A nanobody against a Lactobacillus ImmA/IrrE family metallo-endopeptidase

The starting design was a nanobody of 122 residues, which sat with its CDR2 and CDR3 loops against a helix and a neighbouring strand of an ImmA/IrrE family metallo-endopeptidase from Lactobacillus. Every structure and outcome here was computed, and none was measured in an experiment. Residues are numbered sequentially along each chain, without an antibody numbering scheme.

Target: MHDVLSYVMNYAFDHEIGVIYDSTLPAYAPPVSFVKRRLVVMNGNFRESEQPFALAHEIGHVMLEHYRFHCNAPVVKYKQEKEADDYATDLLWKYAEDNNINYVDFLATYGVPDRMFIE

Starting nanobody: DVQLVESGGGSVQAGGSLRLSCAASGRTSGLNAMAWFRQAPGKEREFVVAIFLLFGIPSYADSVKGRFTISVDNAKDTVYLQMNSLKPEDTAVYYCAASIVVSRRLEDYDYWGLGTQVTVSS

Here is the predicted structure of the unmutated complex.
Amino acid sequence: MHDVLSYVMNYAFDHEIGVIYDSTLPAYAPPVSFVKRRLVVMNGNFRESEQPFALAHEIGHVMLEHYRFHCNAPVVKYKQEKEADDYATDLLWKYAEDNNINYVDFLATYGVPDRMFIE
Amino acid sequence: DVQLVESGGGSVQAGGSLRLSCAASGRTSGLNAMAWFRQAPGKEREFVVAIFLLFGIPSYADSVKGRFTISVDNAKDTVYLQMNSLKPEDTAVYYCAASIVVSRRLEDYDYWGLGTQVTVSS
């Protein structure tokens, strides 16, 4: 757990991304990326298993420059969320391969959502 | 409304060791990061190391990795920097910094100590 979170946190640091964990948020509050500021606000009350993917997803928004404009169409928002999910999955899979973590443990351990995989 | 006080600076010969301390007081409960930056004469302040207080995750500048170790006390209000295998290029004023943002960027740190001098002689 801490090893993969450390990997994702240091990935953010290496790319000039700042991270806040806010433990005052209700458990249902989603993380937010401030893409222009290269800043990510995470929910400290997410389950530990969900933290690595959630962080990698928000890093994806920053790395892919998913700026939020007032006129963004809903289809653009859905595309950006899909791209951020793909970014996060690829980032975590690279960690898993480098550490010889099998596919089933990868899915279960790092908070990868079921929507990312067809079974 | 966070105060940071550094200590432990001094003079040593190359290859020697020093241990810096930074004590935080005031409204520290919202802090996510404590960090060390340094500034050599005539140079810009540069990142040395940060620690993510919640998880104890450190991030080191490449120039100090393997030689410097950051740690935090149980109360998460004092951080330590163990500096081993010191080189003349480590000579600088070392500043403790703190923020709600965990980052390597100087501009993300809101609270700063006054600094402590480290001098490494050849």

In CDR2, the binder's F52, L54, F55 and I57 formed a hydrophobic cluster over the target's H2, L5, S6 and M9 on the helix and Y21 on the strand. Further along that helix, the binder's S59 hydrogen-bonded to N10 and touched F13. From CDR1, N32 made a hydrogen bond to the backbone of the target's Y21.

CDR3 followed the strand. Its I100 and V101 covered the target's G18, I20 and L39, while V102 touched M9 and F13 and paired backbone to backbone with V19. The binder's R104 lay against F13 and formed a salt bridge with D14, and R105 hydrogen-bonded to the target's backbone at E16, R37 and R38. Each step made one edit to the best design so far and was judged against that design.

1. F52M, in CDR2, was predicted to be helpful. The phenylalanine had rested against the target's M9 and Y21, and the methionine kept the same partners, so the contacts alone did not explain the gain. Methionine is hydrophobic but slimmer and more flexible than an aromatic ring, and it may have fitted the space between helix and strand more comfortably. The edit was carried forward.

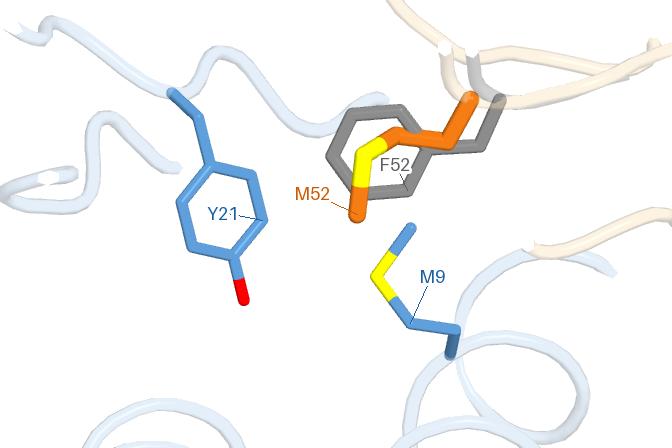
F52M beside the target's M9 and Y21, with the old side chain in gray, the new one in orange and target residues in blue. Only one of the repeated predictions is pictured each time, with dashes for its possible hydrogen bonds; only those that persist from model to model count as bonds in the text.

2. With M34R, in CDR1, predicted affinity increased. Neither the methionine nor the arginine made a steady contact with the target, and the only difference at the interface was that the binder's N32 stopped leaning on Y21, though it kept its backbone hydrogen bond there. An indirect effect on how the loops were held was possible, but the contacts offered no explanation. R34 joined M52 in the best design so far.

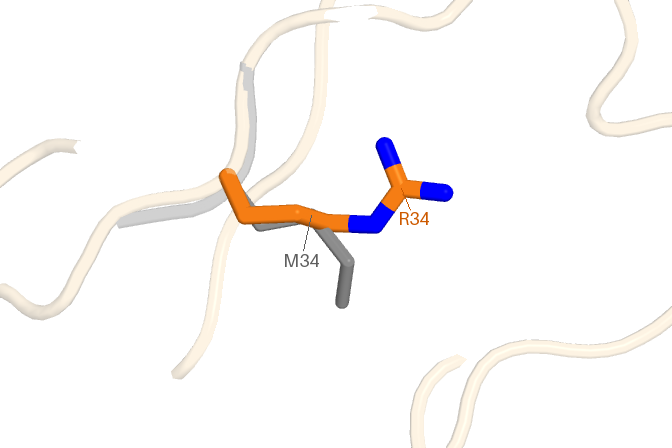
M34R, with no target residue close enough to be drawn.

3. I100L, in CDR3, was predicted to be tolerated, with no real gain or loss. Isoleucine had nestled against the target's I20, whereas leucine only grazed V19 and I20. The two side chains are equally large and similarly hydrophobic, and the result suggested that a snug fit mattered little here. I100 stayed.

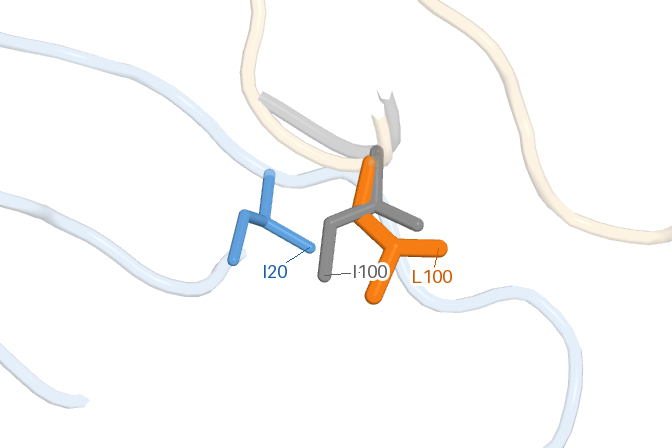
I100L next to the target's I20.

4. M52N, in CDR2, was predicted to be very damaging. Where methionine had settled against the target's M9 and Y21, asparagine hardly reached either, and the binder's F55 also lost touch with H2. A short polar amide was probably a poor filler for this hydrophobic space, since it would give up water without finding a hydrogen-bond partner. M52 was retained.

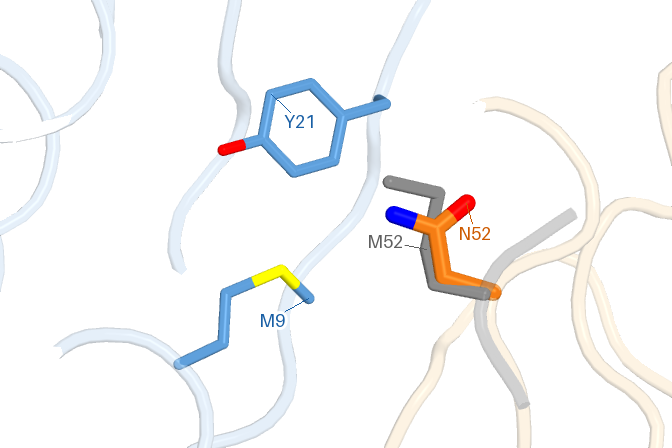
M52N with the target's M9 and Y21.

5. L54K, also in CDR2, left predicted affinity about the same. Leucine had touched the target's Y21. Lysine preserved that contact and reached on to G44, hydrogen-bonding to its backbone. Its long carbon chain could plausibly stand in for leucine while the charged tip stayed near water, where a new hydrogen bond is often worth little. The edit was not adopted.

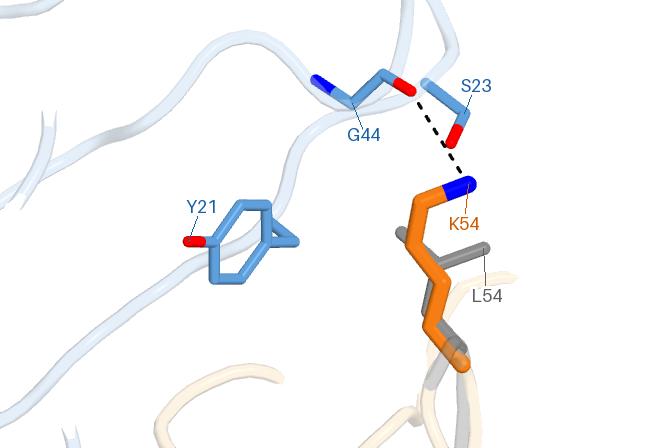
L54K among the target's Y21, S23 and G44.

6. I57W, in CDR2, was expected to give a much weaker binder. Isoleucine had fitted against L5, S6 and M9 on the target's helix. Tryptophan kept L5 and gained contact and a hydrogen bond with H2, but let go of S6 and M9. The binder's M52 also lost M9, F55 lost H2, and the backbone of P58 lost a hydrogen bond to the target's N10. The bulky ring appeared to have pushed the loop out of its seat, so I57 remained.

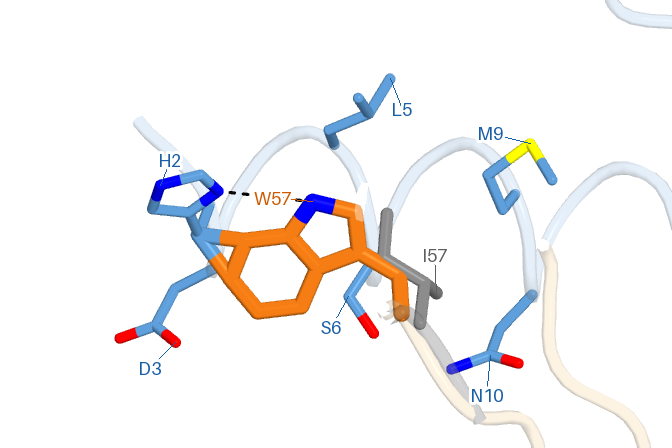
I57W alongside the target's H2, D3, L5, S6, M9 and N10.

7. For R105Y, in CDR3, predicted affinity decreased sharply. Arginine had lain against the target's E16 and hydrogen-bonded to the backbone of E16 and R38. Tyrosine still touched E16 and made a hydrogen bond with it, but the backbone bonds disappeared, and a new contact between the binder's L54 and the target's G44 did not compensate. Arginine can donate hydrogen bonds to several backbone carbonyls at once, which a single hydroxyl probably could not replace. R105 was kept.

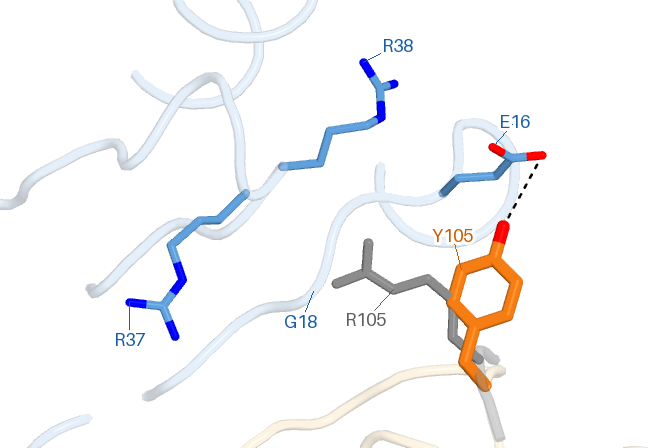
R105Y near the target's E16, G18, R37 and R38.

8. M52R, in CDR2, was predicted to be severely harmful. Methionine had been tucked against the target's M9 and Y21, but with arginine the nanobody could not be placed reliably, so there were no new contacts to interpret. Burying a large charged group in a hydrophobic space was the likely problem, consistent with the result for asparagine. The edit was discarded.

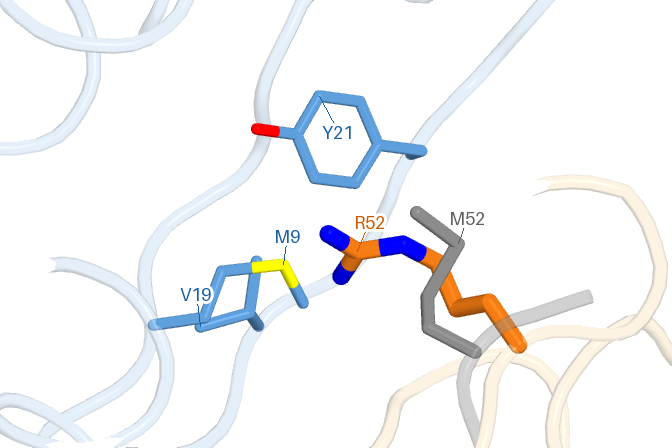
M52R laid onto the earlier design's pose, with the target's M9, V19 and Y21.

9. F55I, in CDR2, was predicted to be harmful. The phenylalanine ring had spanned the target's H2, L5, Y21 and Q51, and isoleucine held only Y21. Elsewhere the binder's N32 lost its hydrogen bond to Y21, M52 lost M9, and P58 lost its hydrogen bond to N10. Hydrophobicity alone seemed insufficient, as the ring's reach and broad face probably helped to steady the surrounding loops. F55 stayed.

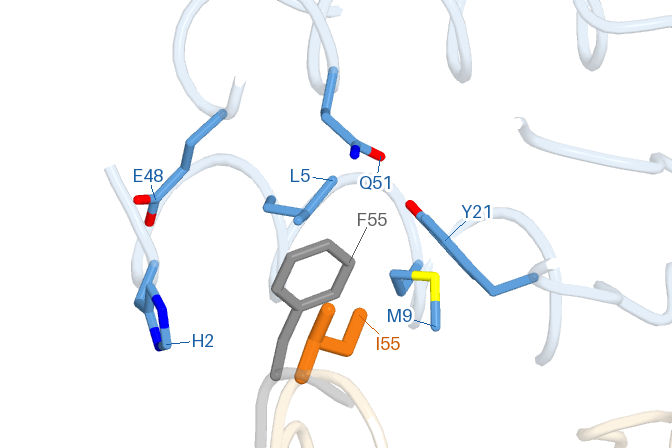
F55I surrounded by the target's H2, L5, M9, Y21, E48 and Q51.

10. With S59D, in CDR2, predicted affinity fell steeply. Serine had hydrogen-bonded to the target's N10 and touched F13. Aspartate kept the F13 contact but lost that bond, and it brought a negative charge close to the target's D14. The neighbouring bond from P58 to N10 went too. Charge repulsion and the loss of the hold on N10 were both plausible causes, and serine was retained.

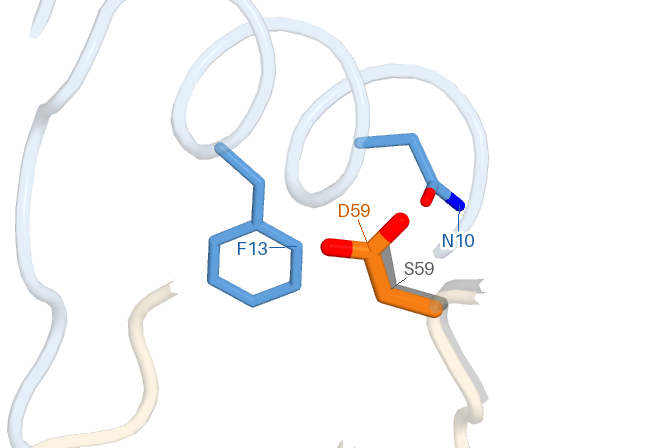
S59D beside the target's N10 and F13.

11. M52F, which restored the original CDR2 residue with R34 now present, was expected to make a weaker binder. Both side chains touched the target's M9 and Y21, but with phenylalanine the binder's N32 lost its hydrogen bond to the Y21 backbone. This agreed with the first step. The penalty was smaller than for asparagine or arginine, suggesting that hydrophobic character mattered most and shape refined the fit. M52 stayed.

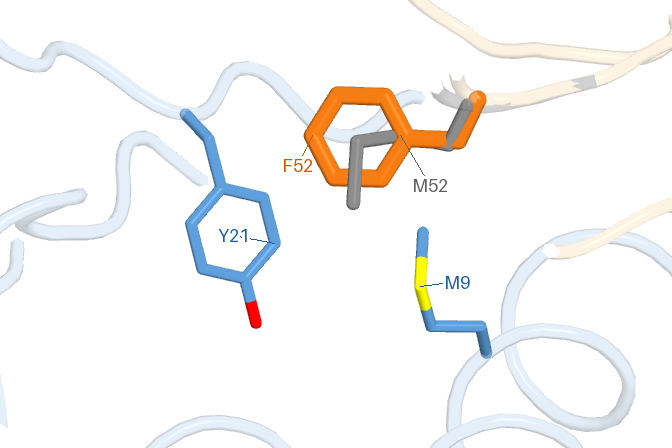
M52F with the target's M9 and Y21.

12. V102P, in CDR3, was predicted to be highly damaging. Valine had touched the target's F13 while its backbone hydrogen-bonded to that of V19. With proline, no trustworthy arrangement of the complex emerged. Proline lacks a backbone NH and restricts the shape of the chain, so it probably disrupted the pairing with the target's strand. V102 was kept.

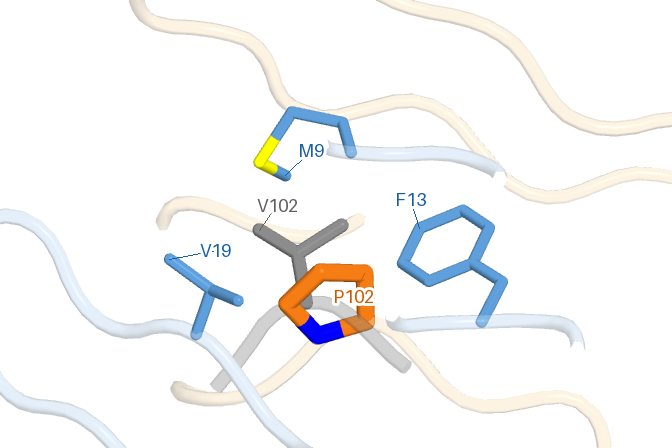
V102P near the target's M9, F13 and V19.

13. R104Y, in CDR3, brought a large decrease in predicted affinity. Arginine had combined contact with the target's F13 and a salt bridge to D14. Tyrosine kept F13 but gave up the salt bridge, instead touching and hydrogen-bonding to E16. Meanwhile the binder's R105 lost its hold on E16 and R38, and a new contact from framework residue F47 to the target's F13 did not make up for it. The edit seemed to cost the work of both arginines, and it was dropped.

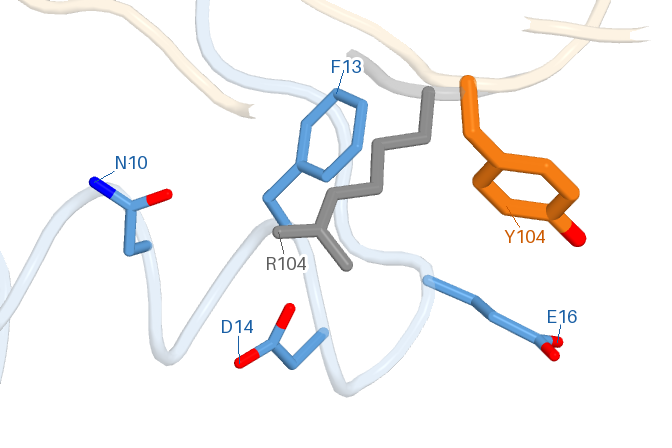
R104Y among the target's N10, F13, D14 and E16.

14. D108P, later in CDR3, was predicted to be harmful. Aspartate had only brushed the target's G18, and proline made no lasting contact. The larger change was at the binder's R105, which gained a salt bridge with E16 but lost its close fit against that residue and its backbone hydrogen bonds to E16 and R38. Position 108 may therefore have helped to shape the loop that presented R105. D108 remained.

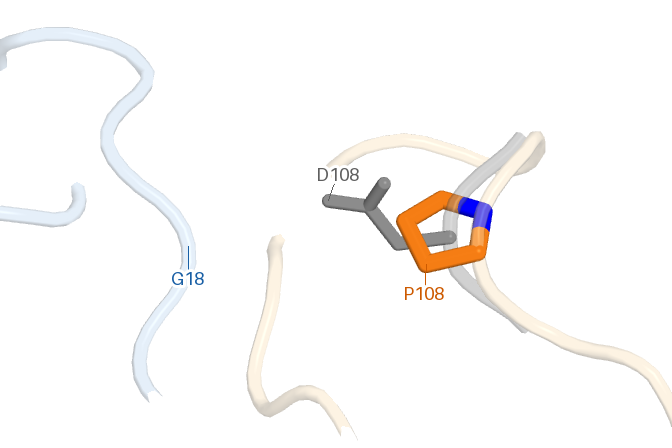
D108P near the target's G18.

15. S59R, in CDR2, was expected to produce a far weaker binder. Serine's contacts with the target's N10 and F13 gave way to a complex too uncertain to interpret. A positive charge might have seemed attractive near the target's D14, yet both charges had now fared badly here. The site probably needed a small, neutral hydrogen-bonding group, and S59 stayed.

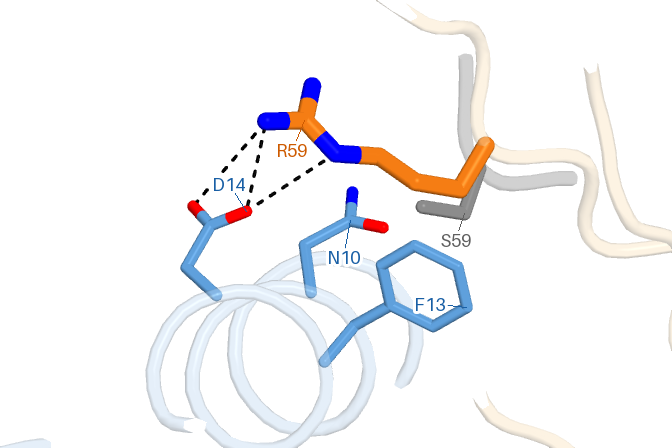
S59R with the target's N10, F13 and D14.

16. F55Y, in CDR2, was predicted to be harmless, though no improvement. Phenylalanine had touched the target's H2, L5, Y21 and Q51. Tyrosine gave up Y21 but kept the others, reached E48 and hydrogen-bonded to Q51. Set beside the isoleucine result, this suggested that the aromatic ring was the important feature. The edit was not taken forward.

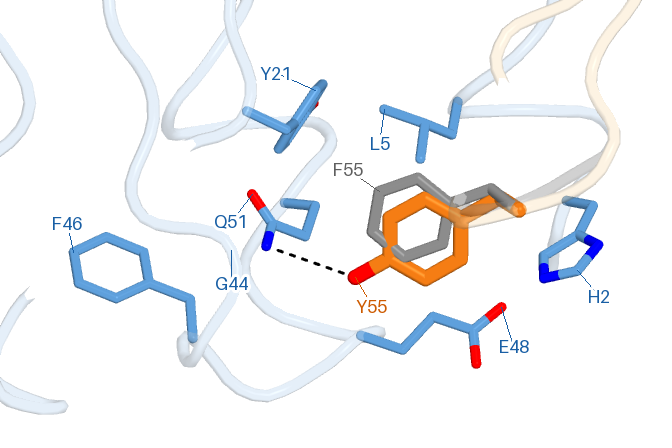
F55Y among the target's H2, L5, Y21, G44, F46, E48 and Q51.

The best design overall was the one reached at step 2, carrying F52M and M34R. It was predicted to be a much stronger binder than the starting nanobody, and its interface was modelled with confidence.

Final nanobody: DVQLVESGGGSVQAGGSLRLSCAASGRTSGLNARAWFRQAPGKEREFVVAIMLLFGIPSYADSVKGRFTISVDNAKDTVYLQMNSLKPEDTAVYYCAASIVVSRRLEDYDYWGLGTQVTVSS

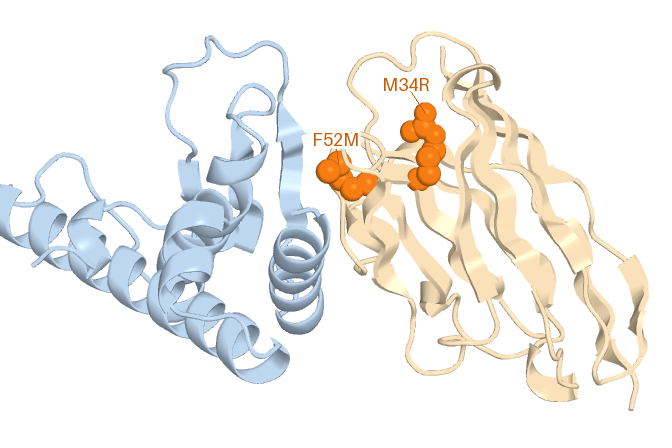
The whole final complex, with the target in pale blue, the binder in pale orange and the side chains that differ from the start as orange spheres.

Against the target's H2, L5, M9 and Y21, the predictions favored a well-fitted hydrophobic CDR2, with methionine at binder position 52, an aromatic ring at 55 and a compact isoleucine at 57. They favored a small serine at 59, which together with the P58 backbone held the target's N10. In CDR3, they favored a backbone at 102 able to pair with the target's V19, arginine at 104 for F13 and D14, and arginine at 105 for the backbone of E16 and R38. Arginine at 34 and aspartate at 108 were preferred despite little or no direct contact, while 54 and 100 each tolerated the alternative tried. The predictions argued against polar or charged residues at 52, loss of the ring at 55, tryptophan at 57, either charge at 59, tyrosine at 104 or 105, and proline at 102 or 108.